The target is the VHS domain of human ADP-ribosylation factor-binding protein GGA2.

Target sequence: ATDPSMSEQDWSAIQNFCEQVNTDPNGPTHAPWLLAHKIQSPQEKEALYALTVLEMCMNHCGEKFHSEVAKFRFLNELIKVLSPKYLGSWATGKVKGRVIEILFSWTVWFPEDIKIRDAYQMLKKQGIIKQ

Starting minibinder: FLKLFIMLLKIVEGMENPEEVYKKYSEEYFEKVYKESLEYEKLDDEEAKKRGFYGIFGIEYKEKN

Predicted starting complex, target first:
Amino acid sequence: ATDPSMSEQDWSAIQNFCEQVNTDPNGPTHAPWLLAHKIQSPQEKEALYALTVLEMCMNHCGEKFHSEVAKFRFLNELIKVLSPKYLGSWATGKVKGRVIEILFSWTVWFPEDIKIRDAYQMLKKQGIIKQ
Amino acid sequence: FLKLFIMLLKIVEGMENPEEVYKKYSEEYFEKVYKESLEYEKLDDEEAKKRGFYGIFGIEYKEKN
């Protein structure tokens, strides 16, 4: 059976993933690529869940994970979902909207991360983000 | 690596246990993603900006000193 909304079991599994990222010595090193890989999934549901996991990890994981996400090598993978040249021609509007929403929230909650701000501002300059 | 990936796959695909992941995905798939992770993890962030970020937007990067 499909599960179109987050359940208590889904949230528990996401929290367990975040804890594993924090406790595994290489978790913060590996997790960003794994998340990017699934965020770039052509299956909308997988991409949306992966974005939720990313959001939760950014809010609940330690500074090592945060620093890995606040790099161009990771931010590029999110931006590809929005770019018509790359994945933007087939990524759904819901997935794209979630990516934009998450990036904006990071500029608000983590204003010290200059690379995140640079990525968001470039998306605005290029007309990919209209708001 | 593998434990994190299985946990993520379980989440994003709505699987109830890790055995379902092993039934769906080959060892070759896990090895492929692991090798990609290693290449990603070696990427220098200044090069990611110069060649990746600016490349995505079609912007010529000029080195500043």
């Amino acid at each position: 059976a499909t599960d179109p909304s987050m359940s208590e079991q889904d949230w528990s599994a996401i929290q367990n993933f975040c804890e594993q990222v924090n406790t595994d010595p290489n978790g913060p090193t590996h997790a960003p690529w794994l998340l990017a890989h699934k965020i770039q999934s052509p299956q909308e549901k997988e991409a949306l869940y992966a974005l939720t996991v990313l959001e939760m990890c950014m809010n609940h994981c330690g500074e090592k994970f945060h620093s890995e996400v606040a790099k161009f090598r990771f931010l590029n993978e999110l931006i590809k979902v929005l770019s018509p040249k790359y994945l933007g021609s087939w990524a759904t509007g819901k997935v794209k909207g979630r990516v934009i929403e998450i990036l904006f929230s990071w500029t608000v909650w983590f204003p010290e991360d200059i690379k995140i701000r640079d990525a968001y501002q470039m998306l605005k300059k290029q007309g990919i983000i209209k708001q | 690596f593998l434990k994190l990936f299985i946990m993520l796959l379980k989440i994003v695909e709505g699987m109830e246990n890790p055995e379902e992941v092993y039934k769906k995905y080959s060892e070759e798939y896990f090895e492929k993603v692991y090798k990609e992770s290693l290449e990603y993890e070696k990427l220098d962030d200044e090069e990611a900006k110069k060649r990746g970020f600016y490349g995505i937007f079609g912007i010529e990067y000029k080195e500043k000193n």

Nothing here is measured: every structure and every effect on binding is a computed prediction.

Problem: Is predicted binding enhanced by the binder edits Ser37Arg/Gly52Ile/Phe57Leu?

Solution: No, it is essentially unaltered, and the starting design remains the running best. Ile52 adds a side chain against the target's Asn76 and Ile79, and Arg37 reaches its His30. Leu57, however, gives up the target's Met122, Gln126 and Ile128, and hydrogen bonds to its Gln20 and His30 disappear. Gains and losses may cancel.

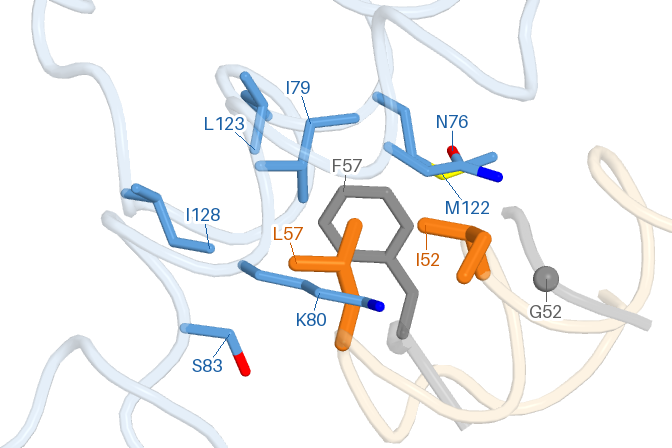
Phe57Leu and Gly52Ile near target Asn76, Ile79 and Leu123, with old side chains gray, new ones orange and target residues blue. Throughout, dashed lines are the polar contacts of just the one model drawn; the text follows the consensus of the predictions, so the two can differ.

Problem: Going by the prediction, should Glu13Tyr/Glu36Trp go into affinity maturation?

Solution: No; the pair seems to undermine binding. Tyr13 replaces a like-charge encounter with the target's Glu46 by a hydrogen bond, and Trp36 still lies against the target's Trp33. Both look reasonable, so the contacts hardly explain the decline, although binder Val12 does lose target Lys38.

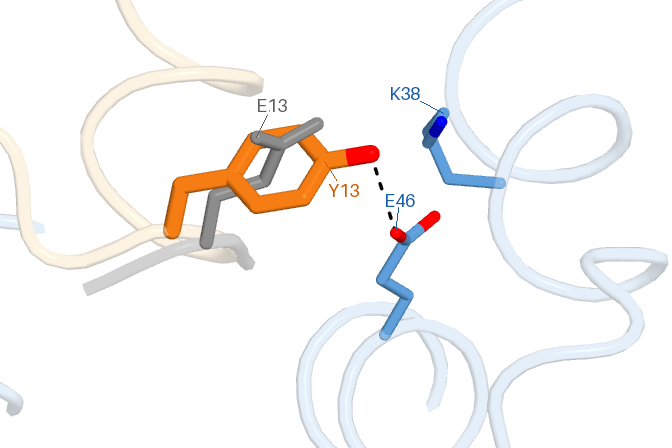
Glu13Tyr beside target Lys38 and Glu46.

Problem: Could you say whether the binder is expected to attach better after Tyr25His/Tyr29Arg/Ile56Thr?

Solution: No, it is expected to attach less well. Arg29 loses the hydrogen bond that tyrosine made to the target's His37. The smaller, polar Thr56 gains a backbone hydrogen bond to target Ser83 but lets go of Asn76 and Lys80. Either loss could matter, whereas binder position 25 had little contact to lose.

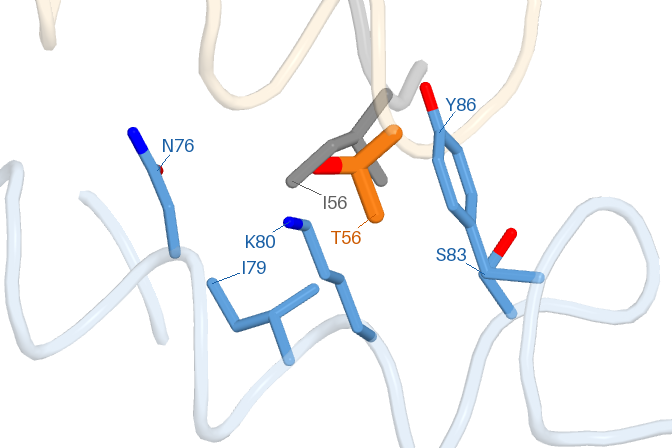
Ile56Thr among target Asn76, Ile79, Lys80, Ser83 and Tyr86.

Problem: Assess whether Leu4Lys/Tyr29Leu/Phe57Met damages modelled binding.

Solution: It does; modelled binding suffers severely, and the binder has no reliable placement. In the running best, Leu4 nestles among the target's Phe17, Gln20, Val21 and Gly27, a largely nonpolar patch where a charge would probably be costly. Leu29 also lacks the hydroxyl that bonds to target His37, so the blame cannot be assigned to one edit.

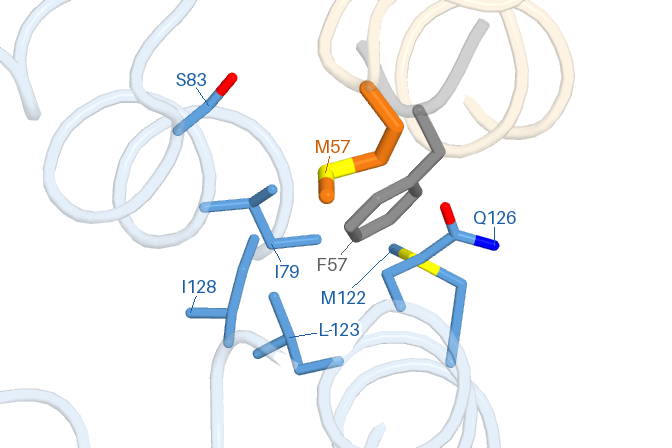
Phe57Met near target Ile79, Met122, Leu123, Gln126 and Ile128.

Problem: If Met7Glu/Tyr25Lys/Phe57His were the only difference from the running best, would predicted binding remain the same?

Solution: Yes, roughly, so the edits are set aside. Glu7 only grazes the target's Phe17 and Gln20, Lys25 approaches the like-charged target Lys38, and His57 keeps just Met122 of its target partners. A new salt bridge from binder Glu13 to Lys38 may compensate, or binder positions 7 and 57 may simply be forgiving.

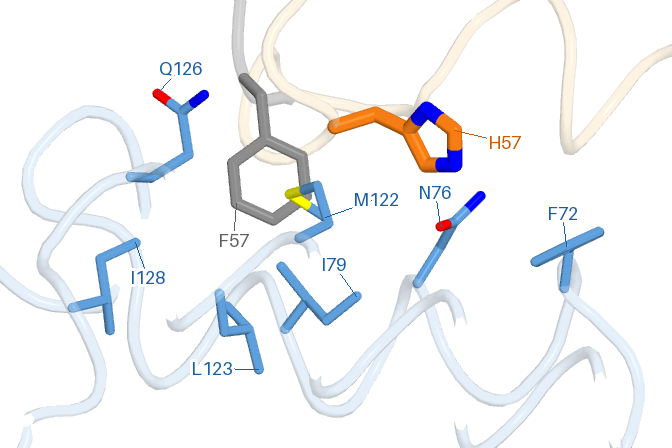
Phe57His near target Ile79, Met122, Leu123 and Gln126.

Problem: The claim is that Phe1Ala/Ser37Leu/Gly52Met is a better predicted binder than the running best. Agree or disagree?

Solution: Agree, it is predicted to bind better, and it becomes the running best. Met52 extends a flexible, nonpolar chain from helix 4 onto the target's Phe72, Ile79 and Ala119, where glycine offered almost nothing. Leu37 covers target His30 as well as Trp33, and binder Glu13 pairs with target Lys38. These gains plausibly outweigh Ala1 losing target Leu34, though no edit is tested alone.

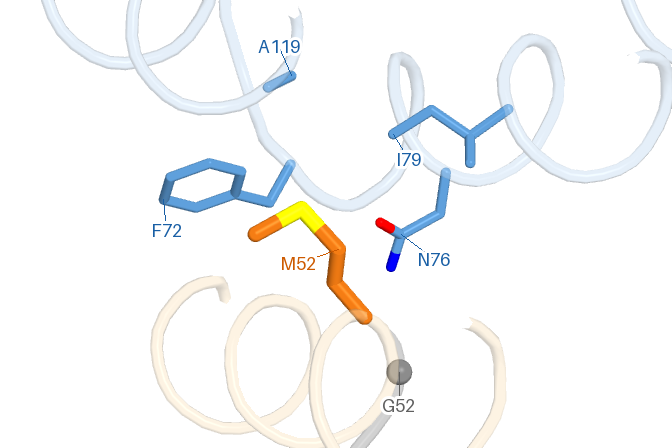
Gly52Met against target Phe72, Asn76, Ile79 and Ala119.

Problem: Does Ile11Leu/Leu37Ile/Asp45Glu enhance computed binding?

Solution: No, it is much the same, and the running best stands. Each edit preserves side-chain chemistry. Glu45 retains the salt bridge to the target's Lys115 and the hydrogen bonds to the backbone of its Phe72 and Arg73. Leu11 trades target Phe17 for Tyr49, while Ile37 stays on target His30 and Trp33 and adds Leu34.

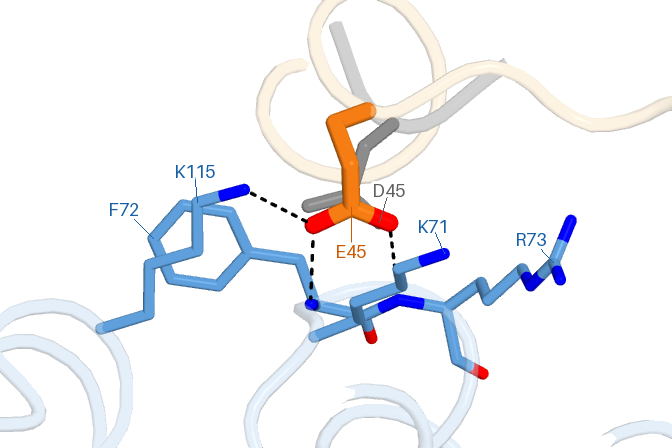
Asp45Glu with target Lys71, Phe72, Arg73 and Lys115.

Problem: Do the predictions recommend Glu13Phe/Lys49Ala/Ile56Leu for affinity maturation?

Solution: No; the combination seems to weaken binding. Phe13 cannot form the salt bridge to the target's Lys38, and binder Val12 loses that lysine too. Leu56 keeps the same target neighbours, and Ala49 even gains some. Position 13 is a reasonable suspect, since the earlier candidate with an aromatic ring there also declined.

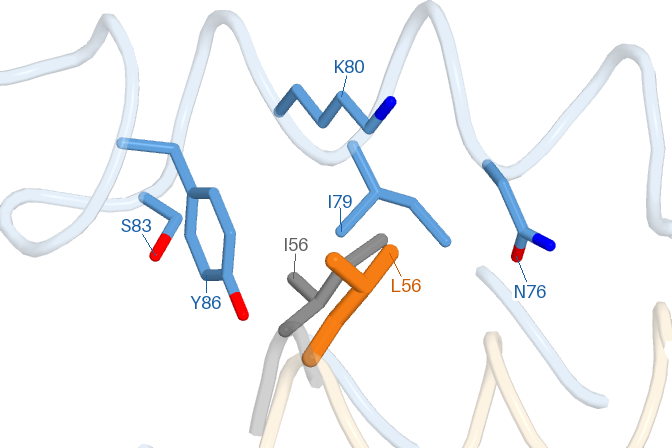
Ile56Leu among target Asn76, Ile79, Lys80 and Tyr86.

Problem: Would you expect the modelled binder to attach better after Lys10Ile/Glu16Asn/Asn17Ser?

Solution: Yes, it attaches better in the model, and this candidate is the new running best. None of the three positions holds a lasting contact with the target, before or after, so the interface offers no explanation. The edits might steady the binder's first helix and the following loop, but that is conjecture.

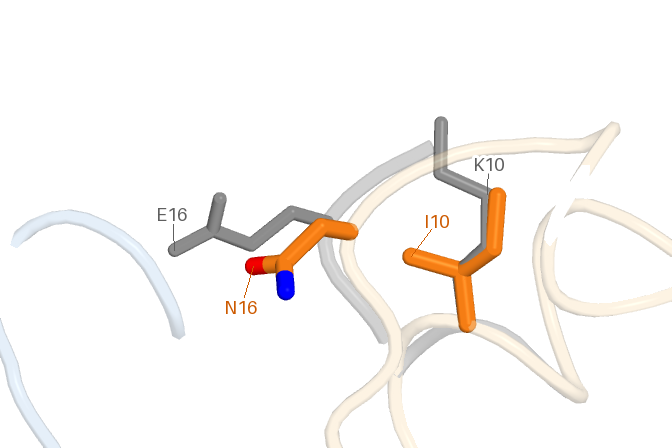
Glu16Asn and Lys10Ile, with no target residue close enough to draw.

Problem: Assess whether Ala48Tyr/Met52Tyr harms predicted binding.

Solution: It does; predicted binding suffers. Ala48 sits against the target's Phe72 and Arg73, its backbone bonded to Asn76, and Tyr48 keeps none of this. Tyr52 abandons target Phe72 and Ile79 and merely brushes Asn76. The rigid rings are probably too bulky for this closely fitted face of helix 4.

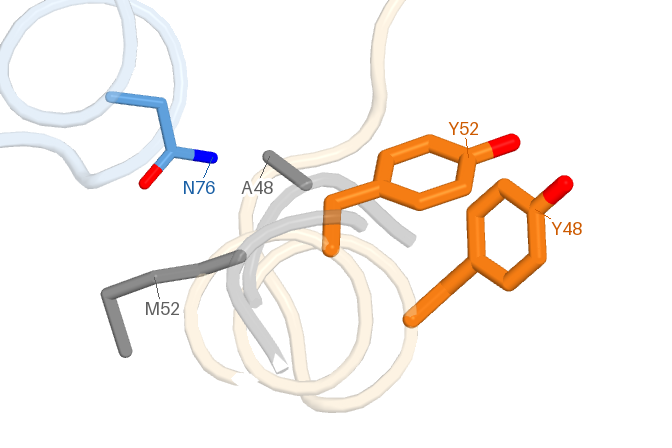
Ala48Tyr and Met52Tyr near target Asn76, with the old binder laid onto the new pose.

Problem: If Leu4Glu/Tyr29Phe were the only change to the running best, would computed binding stay the same?

Solution: No, it would fall sharply. Glu4 leaves the patch around the target's Phe17 and Val21 and ends up near the like-charged Asp24, while other helix 1 contacts rearrange. Phe29, lacking a hydroxyl, loses target His37. Both charges have now fared badly at binder position 4, but each time alongside the loss of Tyr29.

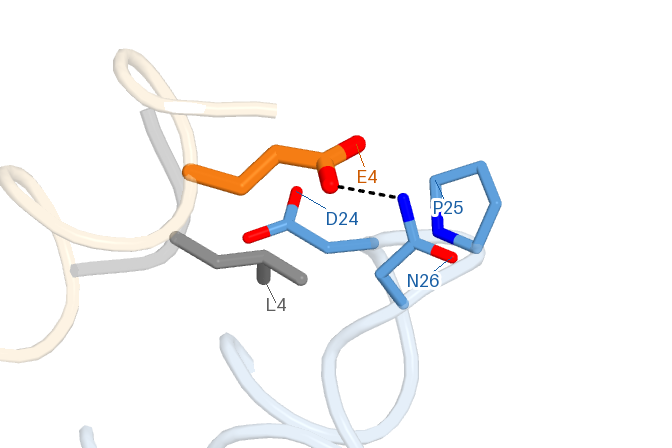
Leu4Glu near target Asp24, Pro25 and Asn26, with the old binder laid onto the new pose.

Problem: Glu36Asp/Ile59His is claimed to outdo the running best in predicted binding. Agree or disagree?

Solution: Disagree; the prediction is about equal, and neither edit is kept. Asp36 preserves both the negative charge and the contact with the target's Trp33. His59 slips off target Met122 and only skims Gln126, suggesting that this binder loop position contributes little.

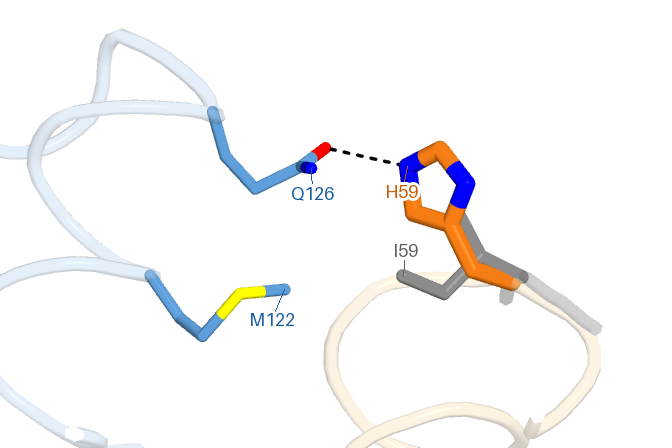
Ile59His near target Met122 and Gln126.

Problem: Is modelled binding enhanced by Glu13Met/Glu36Ile?

Solution: No, it is greatly diminished, and no dependable arrangement of the complex emerges. The edits remove the glutamate paired with the target's Lys38 and the one beside its Trp33. This is the second decline after replacing both with uncharged residues, so one or both acids may matter, although new contacts cannot be read here.

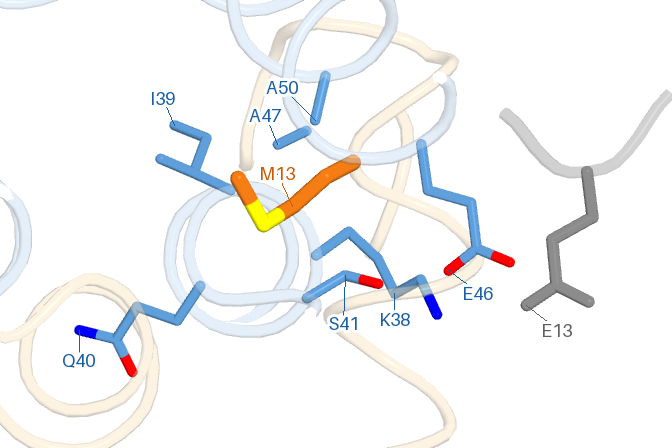
Glu13Met near target Lys38 and Glu46, with the variant laid onto the earlier design's pose.

Problem: On computed evidence, should Ile11Thr/Asp45Ala/Ala48Ile enter affinity maturation?

Solution: No; it seems to undermine binding badly. Ala45 forfeits the salt bridge to the target's Lys115 and the bonds to its backbone, all of which glutamate preserved. Ile48 loses its footing, as tyrosine did. The more polar Thr11 keeps target Ala13 but drops Ile14 and Phe17. Both ends of the interface are disturbed, and any of these losses could contribute.

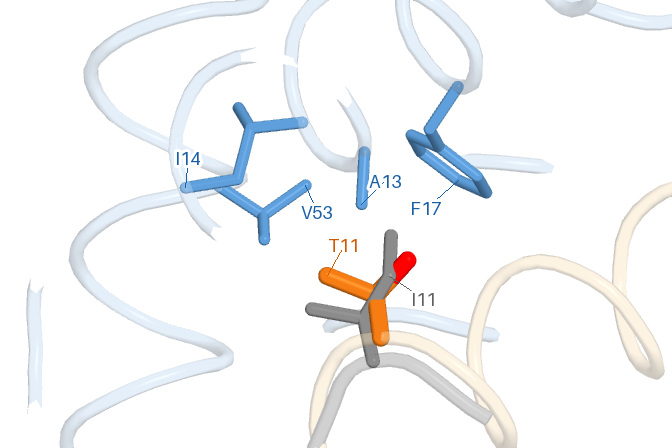
Ile11Thr near target Ala13, Ile14, Phe17 and Val53.

Problem: Can you say whether Lys3Gln/Phe53Tyr is predicted to help the binder attach?

Solution: Yes, it is predicted to attach better and takes over as the running best. Gln3 eases away from the target's Gln20, and Tyr53 rests on target Met122 as phenylalanine did. Elsewhere, binder Met52 gains target Leu75 and Met122, and binder Tyr40 gains target Glu77, while some backbone hydrogen bonds vanish. Any benefit may therefore come indirectly, through snugger packing.

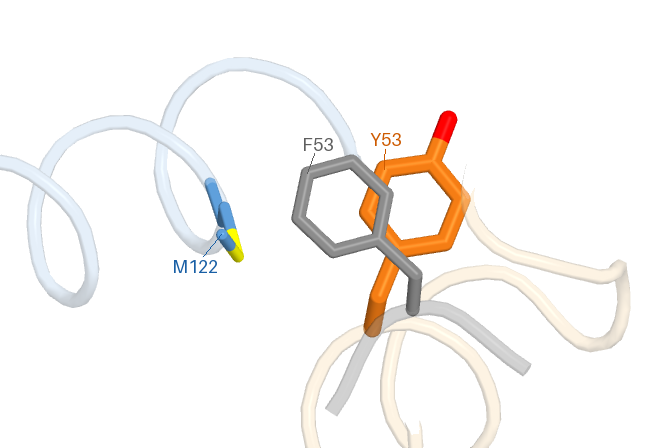
Phe53Tyr beside target Met122.

Problem: Assess whether Ala1Val/Tyr40Thr/Arg51Leu damages expected binding.

Solution: It does; expected binding suffers heavily. Tyr40 on helix 3 spans the target's Trp33, Arg73, Phe74 and Glu77, whereas the short Thr40 reaches only Trp33. Val1 still touches target His30, and binder position 51 remains marginal. The missing ring is the likeliest cause, though it is not isolated.

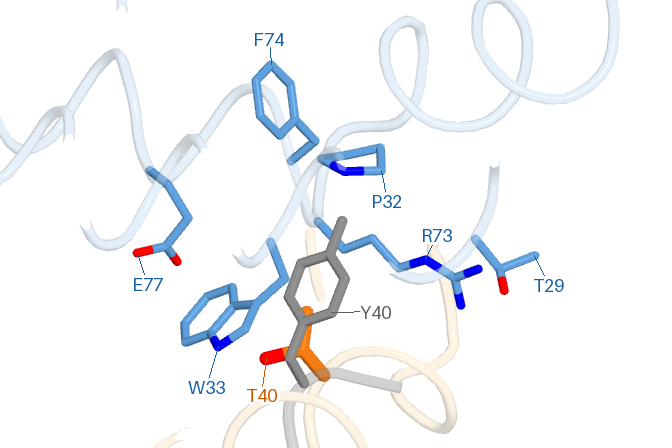
Tyr40Thr near target Trp33, Arg73, Phe74 and Glu77.

Problem: If Leu4Pro/Glu36Lys/Leu37Glu alone separated a candidate from the running best, would predicted binding remain the same?

Solution: No, it would decrease. Pro4 makes only glancing contact with the target's Phe17 and Asp24, and proline may distort helix 1. Lys36 stays on target Trp33 but reverses the charge. Glu37 gains a hydrogen bond to target His30 while binder Glu41 loses one, so that is probably little net gain.

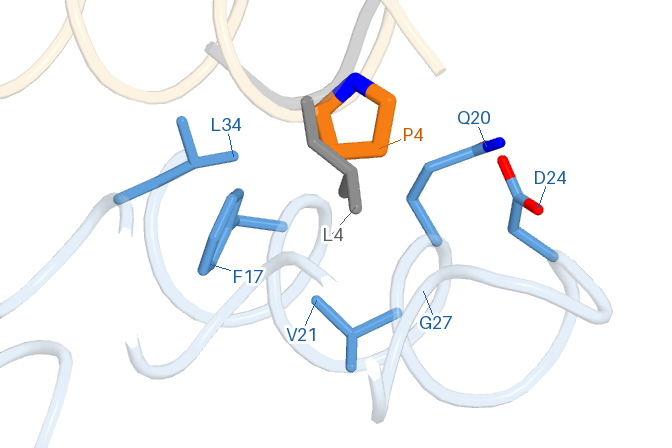
Leu4Pro near target Phe17, Gln20, Val21 and Asp24.

The overall best carries Phe1Ala/Lys3Gln/Lys10Ile/Glu16Asn/Asn17Ser/Ser37Leu/Gly52Met/Phe53Tyr. It is predicted to bind far better than the starting design, with a confidently modelled interface.

Final sequence: ALQLFIMLLIIVEGMNSPEEVYKKYSEEYFEKVYKELLEYEKLDDEEAKKRMYYGIFGIEYKEKN

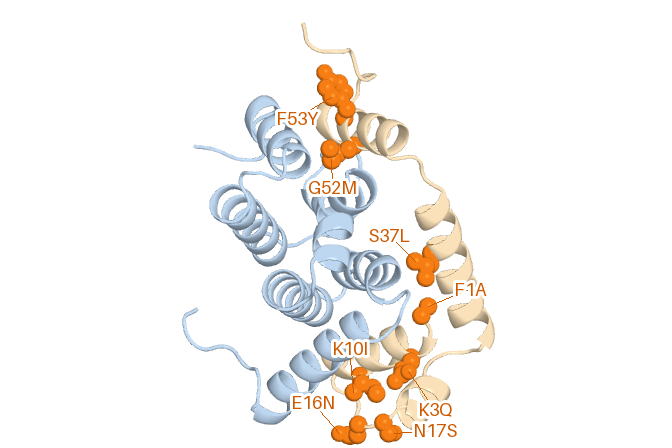
The whole final complex, target pale blue and binder pale orange, with side chains that differ from the start as orange spheres.

What does this target want from a binder? Edits always come in groups, so each preference is an inference. On helix 1, the predictions favor Leu4 against target Phe17 and Val21, a nonpolar residue at 11, and Glu13 near target Lys38. Binder Leu8 and Val12 also pack here but are untested. On helix 3, they favor Tyr29 bonding to target His37, an acid at 36 and leucine or isoleucine at 37 beside target Trp33, and the broad ring of Tyr40.

On helix 4, they favor an acid at 45 for target Lys115 and the nearby backbone, a small Ala48, a flexible Met52 reaching target Phe72 and Ile79, Tyr53 on target Met122, and Ile56 on target Ile79. Binder positions 7, 57 and 59 appear more tolerant. The predictions argue against charge or proline at binder position 4, bulk at 48, tyrosine at 52, shortening Tyr40, and removing the hydroxyl at 29 or the acids at 13, 36 and 45.